Q: Which surface does this binder cover? The target is the ribosome maturation factor RimM from Bacteroidales, a protein that helps assemble the small ribosomal subunit.
Target sequence: MIRDEEVYRIGQLTRTHGVKGEVALSFTDDVWDRAEADYLVLRVDGILVPFFLEEYRFRSDTVALVKFEGYDTAGQVSALCGCEVFFPHSLTPVSPDRAEYTWRYFTGFRLIDEERGPLGAIEHVEDSTRNVLFLVDGRMIPAAADLVTDIDHKGRTITMRLPAGLLDL
Starting binder: QQSEKEKEGKEWFQKYLIDMLKEFEAKFRRRKKRRKKSSDDSDDDDFVKSPEEKLMRRLSRILLLLESQ

This is the structural model for those sequences.
């Protein structure tokens, strides 16, 4: 029996996709992918129920197409449309150690390269893999600790010594 | 010597991106468990291409540039 305090909301199922049992998940957190989870928790008639994932694919940064085990047709999965989707705290990978290395903190900081000077504000941090990228003015900048030479938290700047040739790509 | 440092930097970044692409592919394949039985129901989908797909294409393009030097 899954209790409400054991889970948190990550999105909602919206509509069927195709005829083979896929359903669209509108999500605010892609934690299940980062955690390599085997199931999602849905609220069905007021009850939290685990639904095992067969496969899924991302359509955008807020929408995924999900196939649950045992739900192979649009008719079968249509009953789940509208359900809120949750994820267990106990399976969530955000540990204190991982939080120490969250590069998302620098979103909005101005990035300065020691050789080339200001590059602009960090618009997005791509941290879905162990190797992280800052997206700055159309460029992909590796966000690696070895490359950081200064951080000004109050001024919201981060200074880096980027590998030679990288900014010319 | 400048050219040598630039080559080293580009090779480092190439490996950085290759490792990312390998991880994307592994996680994507593993998370899908299996893409549906290859029976094709992707009707040029109603959805805009995901940011991840756009990122993968851009990473692949950068890798091609790095390999061609």
């Amino acid at each position: 029996m899954i209790r409400d305090e054991e889970v948190y909301r990550i999105g909602q199922l919206t509509r069927t996709h195709g005829v083979k049992g896929e359903v669209a998940l509108s999500f605010t957190d892609d934690v299940w992918d980062r955690a390599e989870a085997d199931y999602l928790v849905l609220r069905v008639d007021g009850i939290l129920v685990p639904f095992f994932l067969e496969e899924y694919r991302f359509r955008s940064d807020t929408v995924a197409l999900v196939k649950f085990e045992g739900y192979d047709t649009a008719g079968q999965v249509s009953a789940l449309c509208g359900c809120e989707v949750f994820f267990p705290h106990s399976l969530t990978p955000v540990s204190p150690d991982r939080a120490e290395y969250t590069w998302r903190y620098f979103t909005g900081f101005r990035l300065i390269d020691e050789e080339r000077g200001p590059l602009g504000a960090i618009e997005h941090v791509e941290d879905s893999t162990r190797n992280v990228l800052f997206l700055v003015d159309g460029r992909m900048i590796p966000a690696a600790a070895d490359l950081v030479t200064d951080i000004d938290h109050k001024g919201r700047t981060i200074t880096m010594r980027l590998p030679a040739g990288l900014l010319d790509l | 010597q400048q050219s040598e440092k630039e080559k080293e930097g580009k090779e480092w970044f190439q490996k950085y991106l290759i490792d990312m692409l390998k991880e994307f592919e592994a996680k994507f394949r593993r998370r899908k468990k299996r893409r549906k039985k290859s029976s094709d129901d992707s009707d040029d989908d109603d959805f805009v291409k995901s940011p991840e797909e756009k990122l993968m294409r851009r990473l692949s393009r950068i890798l091609l540039l790095l390999e061609s030097q």

A: It lies along a surface of mixed character. One part is greasy, with the target's Leu133, Met140, Pro142, Leu147, Leu166 and Leu169. Another is acidic, with Asp33, Glu36, Glu54 and Glu55, and between them a loop around Ser128 to Val132 exposes backbone. The binder, a 69-residue minibinder, lays its first helix across the greasy part and the loop, runs a long, highly charged loop past the acidic part, and returns with a second helix near Met140. All structures and effects discussed here are expected from a prediction model, not measured, and may not reflect real binding.

Q: The first step is Arg58Gln, in the binder's second helix. What does the arginine do there?

A: Its side chain hydrogen-bonds to the backbone of the target's Gly138 and rests against Met140. The predicted effect of the replacement is neutral. Gln58 keeps the Met140 contact but loses the hydrogen bond, so that bond probably adds little here.

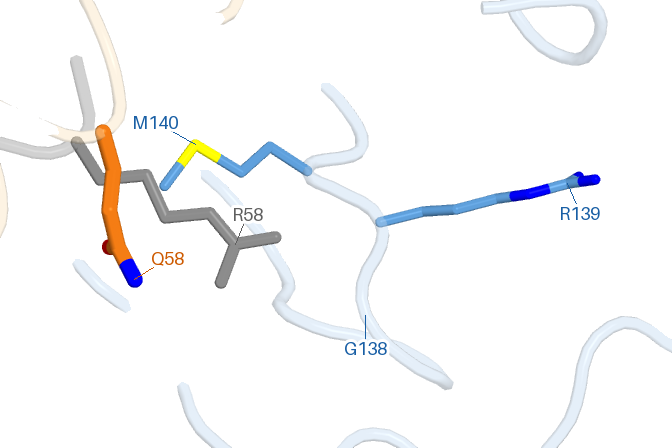
Close-up of Arg58Gln, with the old side chain gray, the new one orange and target residues Gly138, Arg139 and Met140 blue. Here and below, any dashes link polar atoms that lie close in one sampled model; only those that persist from model to model count as bonds in the text.

Q: Next, Lys37Pro, in the long loop?

A: Lys37 has no lasting contact with the target. Nothing much changes in the prediction: the effect is neutral. Pro37 makes no lasting contact either, which fits a position facing away from the interface.

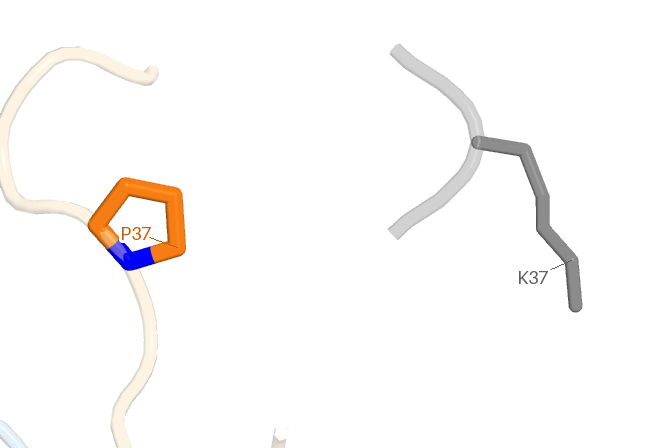
Close-up of Lys37Pro, with the old binder laid onto the new pose and no target residue near enough to draw.

Q: Now two replacements together, Arg34Asp in the loop and Leu59Gln in the second helix?

A: Arg34 only grazes the target's Glu54 and Glu55, while Leu59 sits against Met140. For the pair, the predicted effect is negative. The model gives no trustworthy placement for either new side chain, so new contacts can't be read. One inference is that Asp34 brings negative charge towards two glutamates while Gln59 puts a polar group against a greasy methionine; the step can't say which matters more.

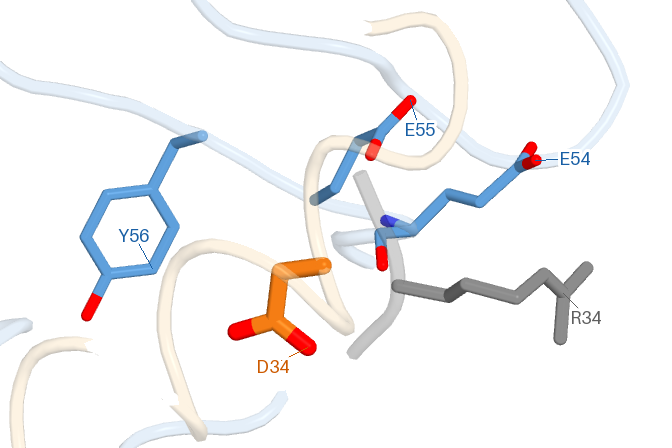
Close-up of Arg34Asp, with the variant laid onto the earlier design's pose beside target residues Glu54, Glu55 and Tyr56.

Q: Still from the starting design, then: Glu6Arg and Leu59Met?

A: Glu6, early in the first helix, touches the target's Ala164 and lies near Asp168, a like charge. Leu59 again covers Met140. The pair's predicted effect is neutral. Arg6 does form a salt bridge with Asp168 and also touches Gly165, and Met59 reaches Leu133 as well as Met140. Meanwhile the binder's Glu23 loses its salt bridge with the target's Arg130, which may offset the gains.

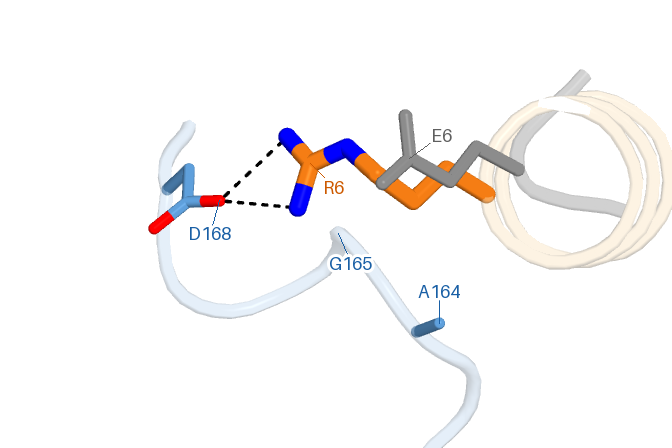
Close-up of Glu6Arg, with the old binder laid onto the new pose beside target residues Ala164, Gly165 and Asp168.

Q: Arg34Ser with Ser50Asn, both in the loop?

A: Arg34 has that glancing touch on Glu54 and Glu55, and Ser50 sits against the target's Phe58. Together they come out neutral in predicted effect. Neither new residue holds a lasting contact, the pose shifts, and the Glu23 to Arg130 salt bridge goes. The contacts alone would suggest a loss, so they don't explain this result.

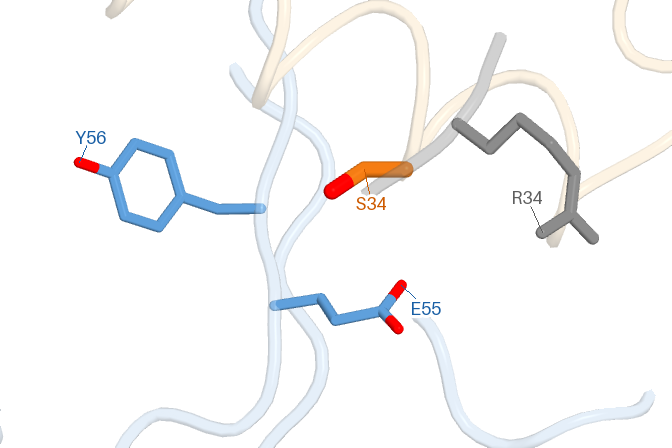
Close-up of Arg34Ser, with the old binder laid onto the new pose beside target residues Glu55 and Tyr56.

Q: What about Phe47Arg, near the end of the loop?

A: Phe47 lies against the target's Arg59 and Leu65. Even so, the replacement is predicted to have a neutral effect. Arg47 finds no lasting contact, while the binder's Phe24 picks up Ser128. Perhaps the aromatic contact contributes little at this spot.

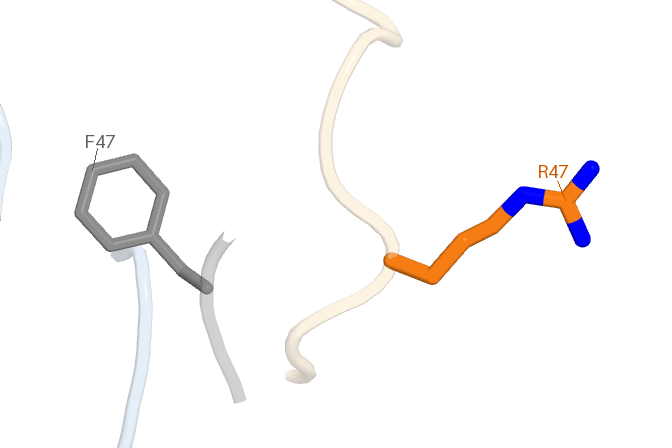
Close-up of Phe47Arg, with the old binder laid onto the new pose and no target residue near enough to draw.

Q: Asp19Gln in the first helix, together with Lys37Ile in the loop?

A: Asp19 brushes the target's Asn131, and Lys37 has no lasting partner. The predicted effect is neutral once more. Gln19 brushes Arg130 and Asn131, and Ile37 stays without a contact. Both positions seem too peripheral for the swap to register.

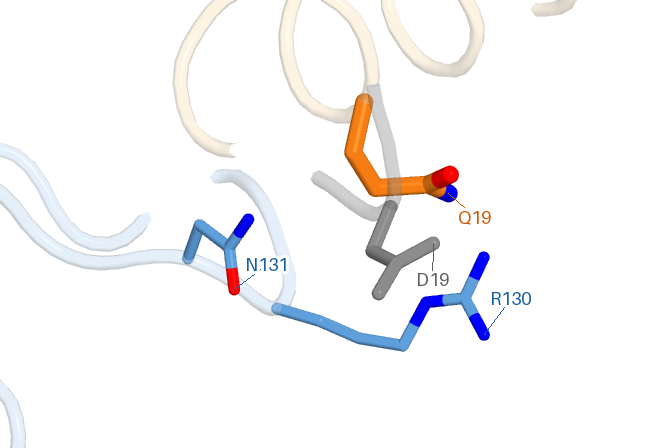
Close-up of Asp19Gln beside target residues Arg130 and Asn131.

Q: Phe28Tyr, at the end of the first helix?

A: Phe28 makes no lasting contact with the target. Neutral is again the predicted effect. Tyr28 makes none either, though contacts move elsewhere: the binder's Arg30 settles on Glu36, its Lys36 comes near the target's Lys20, a like charge, and Tyr16 loses its hydrogen bond to the backbone of Ala143. The added hydroxyl has no partner on the target.

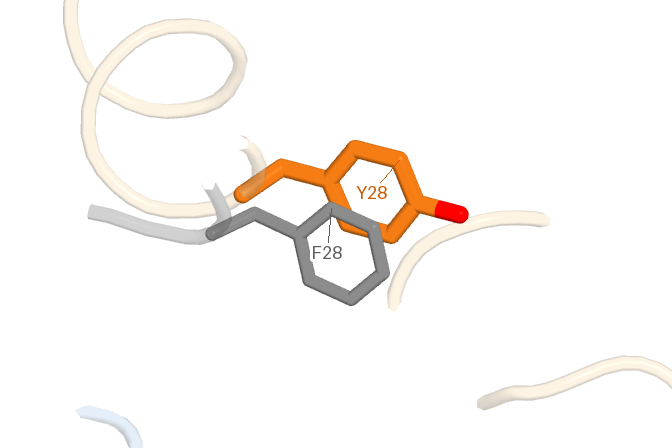
Close-up of Phe28Tyr, with the old binder laid onto the new pose and no target residue near enough to draw.

Q: Lys33Leu, back in the charged loop?

A: Lys33 lightly touches the target's Glu55. Its loss leaves the predicted effect neutral. Leu33 has no lasting contact, and the loop holds many other positive charges, which may be why one fewer goes unnoticed.

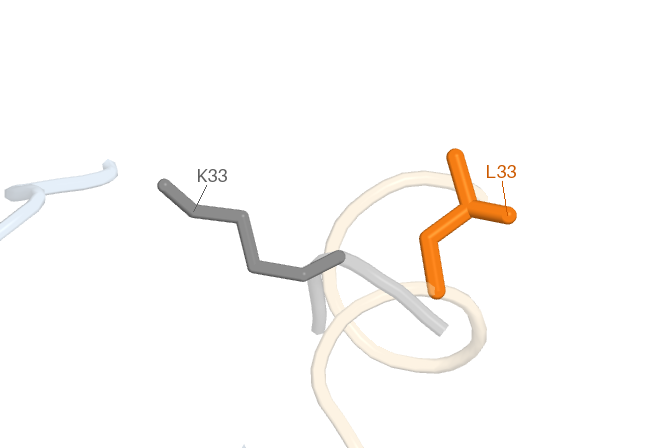
Close-up of Lys33Leu, with the old binder laid onto the new pose and no target residue near enough to draw.

Q: And Ser42Tyr, in the loop's acidic stretch?

A: Ser42 has no lasting target contact. No real change is predicted; the effect is neutral. Tyr42 doesn't find a contact either, so its larger aromatic ring has nothing on the target to work with.

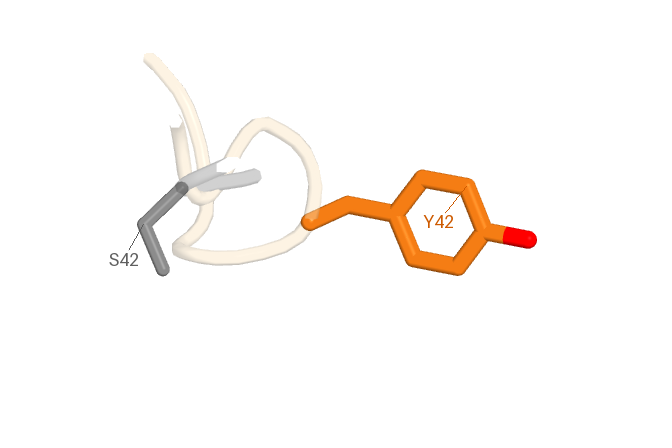
Close-up of Ser42Tyr, with the old binder laid onto the new pose and no target residue near enough to draw.

Q: Arg31Lys, where the loop begins?

A: Arg31 forms a salt bridge with the target's Asp33 and lies against Glu36. The model predicts a neutral effect. Lys31 keeps the salt bridge and trades Glu36 for Tyr56 and Phe58, while Tyr16 loses its bond to the Ala143 backbone. The preserved positive charge is the likely reason so little changes.

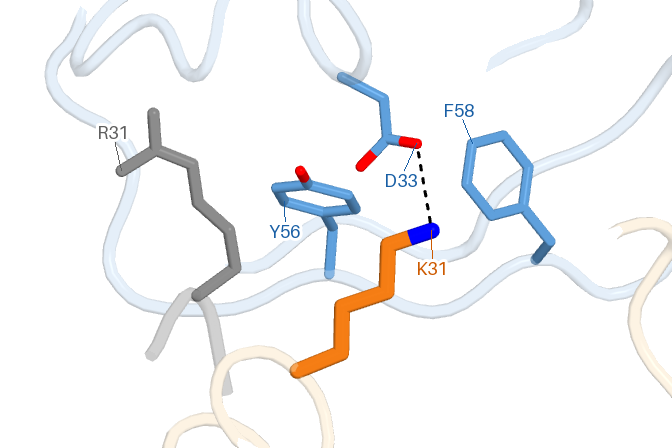
Close-up of Arg31Lys, with the old binder laid onto the new pose beside target residues Asp33, Tyr56 and Phe58.

Q: Two first-helix replacements now, Phe13Glu and Phe24Leu?

A: Phe13 sits among the target's Pro142, Leu166 and Leu169, and Phe24 rests on Thr129. The predicted effect is strongly negative. Neither new side chain is placed reliably, so there are no new contacts to interpret. A charged Glu13 would suit that greasy pocket poorly, which is a plausible cause, but Leu24 came along and its share is unknown.

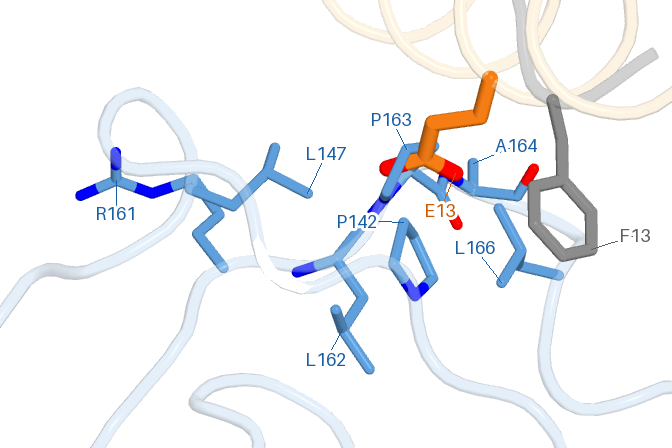
Close-up of Phe13Glu, with the variant laid onto the earlier design's pose beside target residues Pro142, Leu147, Arg161, Leu162, Pro163, Ala164 and Leu166.

Q: Lys32Asp, in the loop?

A: Lys32 shows no lasting contact with the target. The predicted effect is neutral. Asp32 has none either, so even a reversal of charge seems to be tolerated where nothing is within reach.

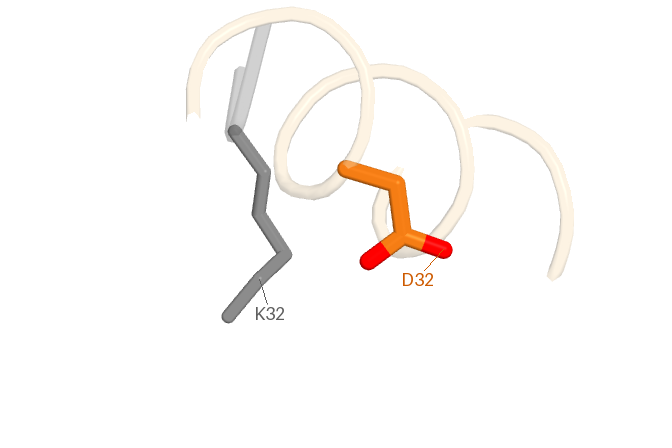
Close-up of Lys32Asp, with the old binder laid onto the new pose and no target residue near enough to draw.

Q: Phe24Met, on its own?

A: Phe24 rests on the target's Thr129. Here the predicted effect is positive, and this becomes the best design so far. Met24 still rests on Thr129. Around it, the binder's Met20 also reaches Thr129, and Arg31 contacts the target's Arg34 and hydrogen-bonds to its backbone, while the Glu23 to Arg130 salt bridge is lost. Methionine's flexible, unbranched chain may fit better here, though the contacts don't prove it.

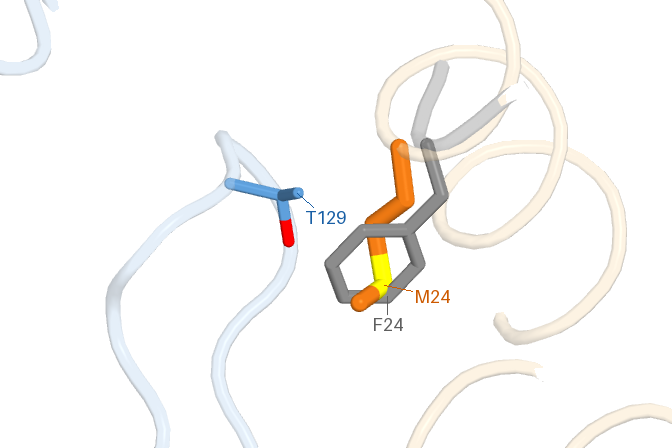
Close-up of Phe24Met, with the old binder laid onto the new pose beside target residue Thr129.

Q: Keeping Met24, what of Phe13Tyr with Ile62Met?

A: Phe13 sits among Pro142, Leu166 and Leu169, and Ile62, in the second helix, covers Met140. The predicted effect is strongly positive, so both replacements are carried forward. Tyr13 keeps all three contacts and its side chain adds a hydrogen bond to the backbone of Met140; Met62 keeps Met140 and adds Leu169. Leu17 and Leu55 each lose a contact. The new bond and the wider greasy contact may both help, but the step doesn't separate them.

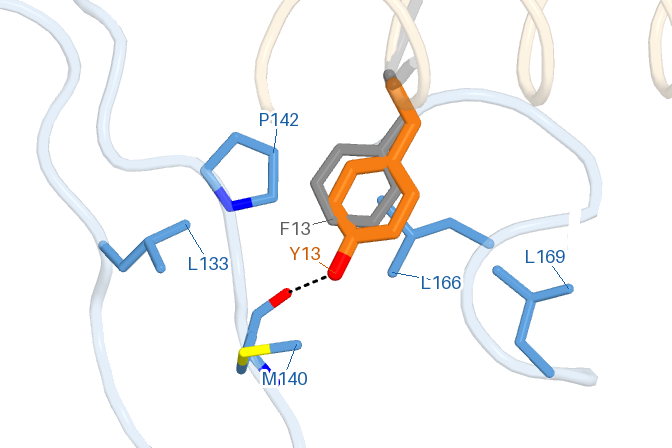
Close-up of Phe13Tyr beside target residues Leu133, Met140, Pro142, Leu166 and Leu169.

Q: On that design, Lys10Leu in the first helix?

A: Lys10 lies against the target's Gly165. The replacement is neutral in predicted effect, and the best design so far stays as it was. Leu10 keeps Gly165 and adds Leu169, and Met20 gains Asn131, but Arg31 loses a salt bridge with Glu36 and Phe47 loses Leu65. Those losses may cancel the greasy gain.

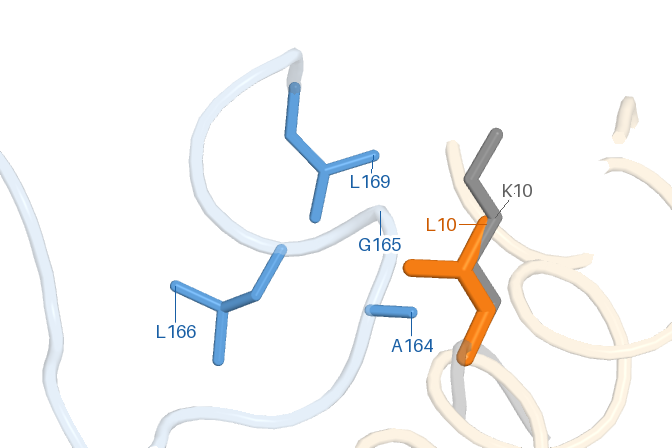
Close-up of Lys10Leu beside target residues Ala164, Gly165, Leu166 and Leu169.

Q: Which design is best overall?

A: The one carrying Phe13Tyr, Phe24Met and Ile62Met, whose predicted effect against the start is strongly positive.
Final binder: QQSEKEKEGKEWYQKYLIDMLKEMEAKFRRRKKRRKKSSDDSDDDDFVKSPEEKLMRRLSRMLLLLESQ

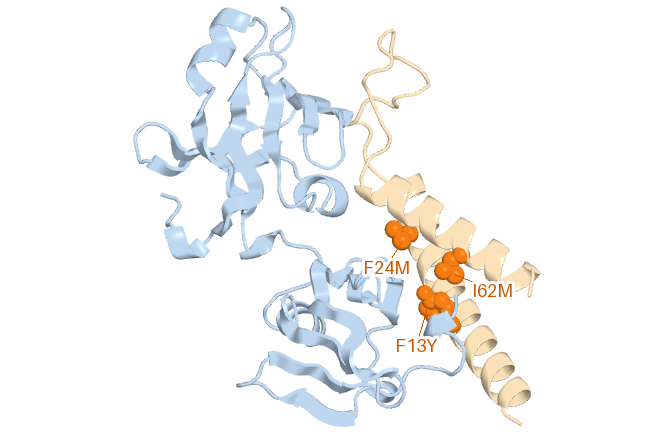
The whole final complex, with the target pale blue, the binder pale orange and the side chains that differ from the start shown as orange spheres.

Q: So what does this target want from a binder?

A: The predictions favor a first helix that fills the greasy patch. Position 13 looks best as an aromatic that can also hydrogen-bond, as Tyr13 does, and a charge there is best avoided, though both tests of it came with a second replacement. Trp12 and Tyr16 make broad contacts in the model but were never varied. At position 24, methionine is favored over phenylalanine on its own evidence.

In the second helix, positions 59 and 62 face Met140 and appear to suit greasy side chains: methionine is tolerated at 59 and part of the gain at 62, while polar Gln59 belongs to a negative pair. In the loop, positive charge suits the acidic patch, and Lys31 serves as well as Arg31. Single positions there are forgiving, yet Asp34 is a doubtful choice beside Glu54 and Glu55. Finally, a new contact is no guarantee: Arg6 and Leu10 both gain partners without a predicted benefit.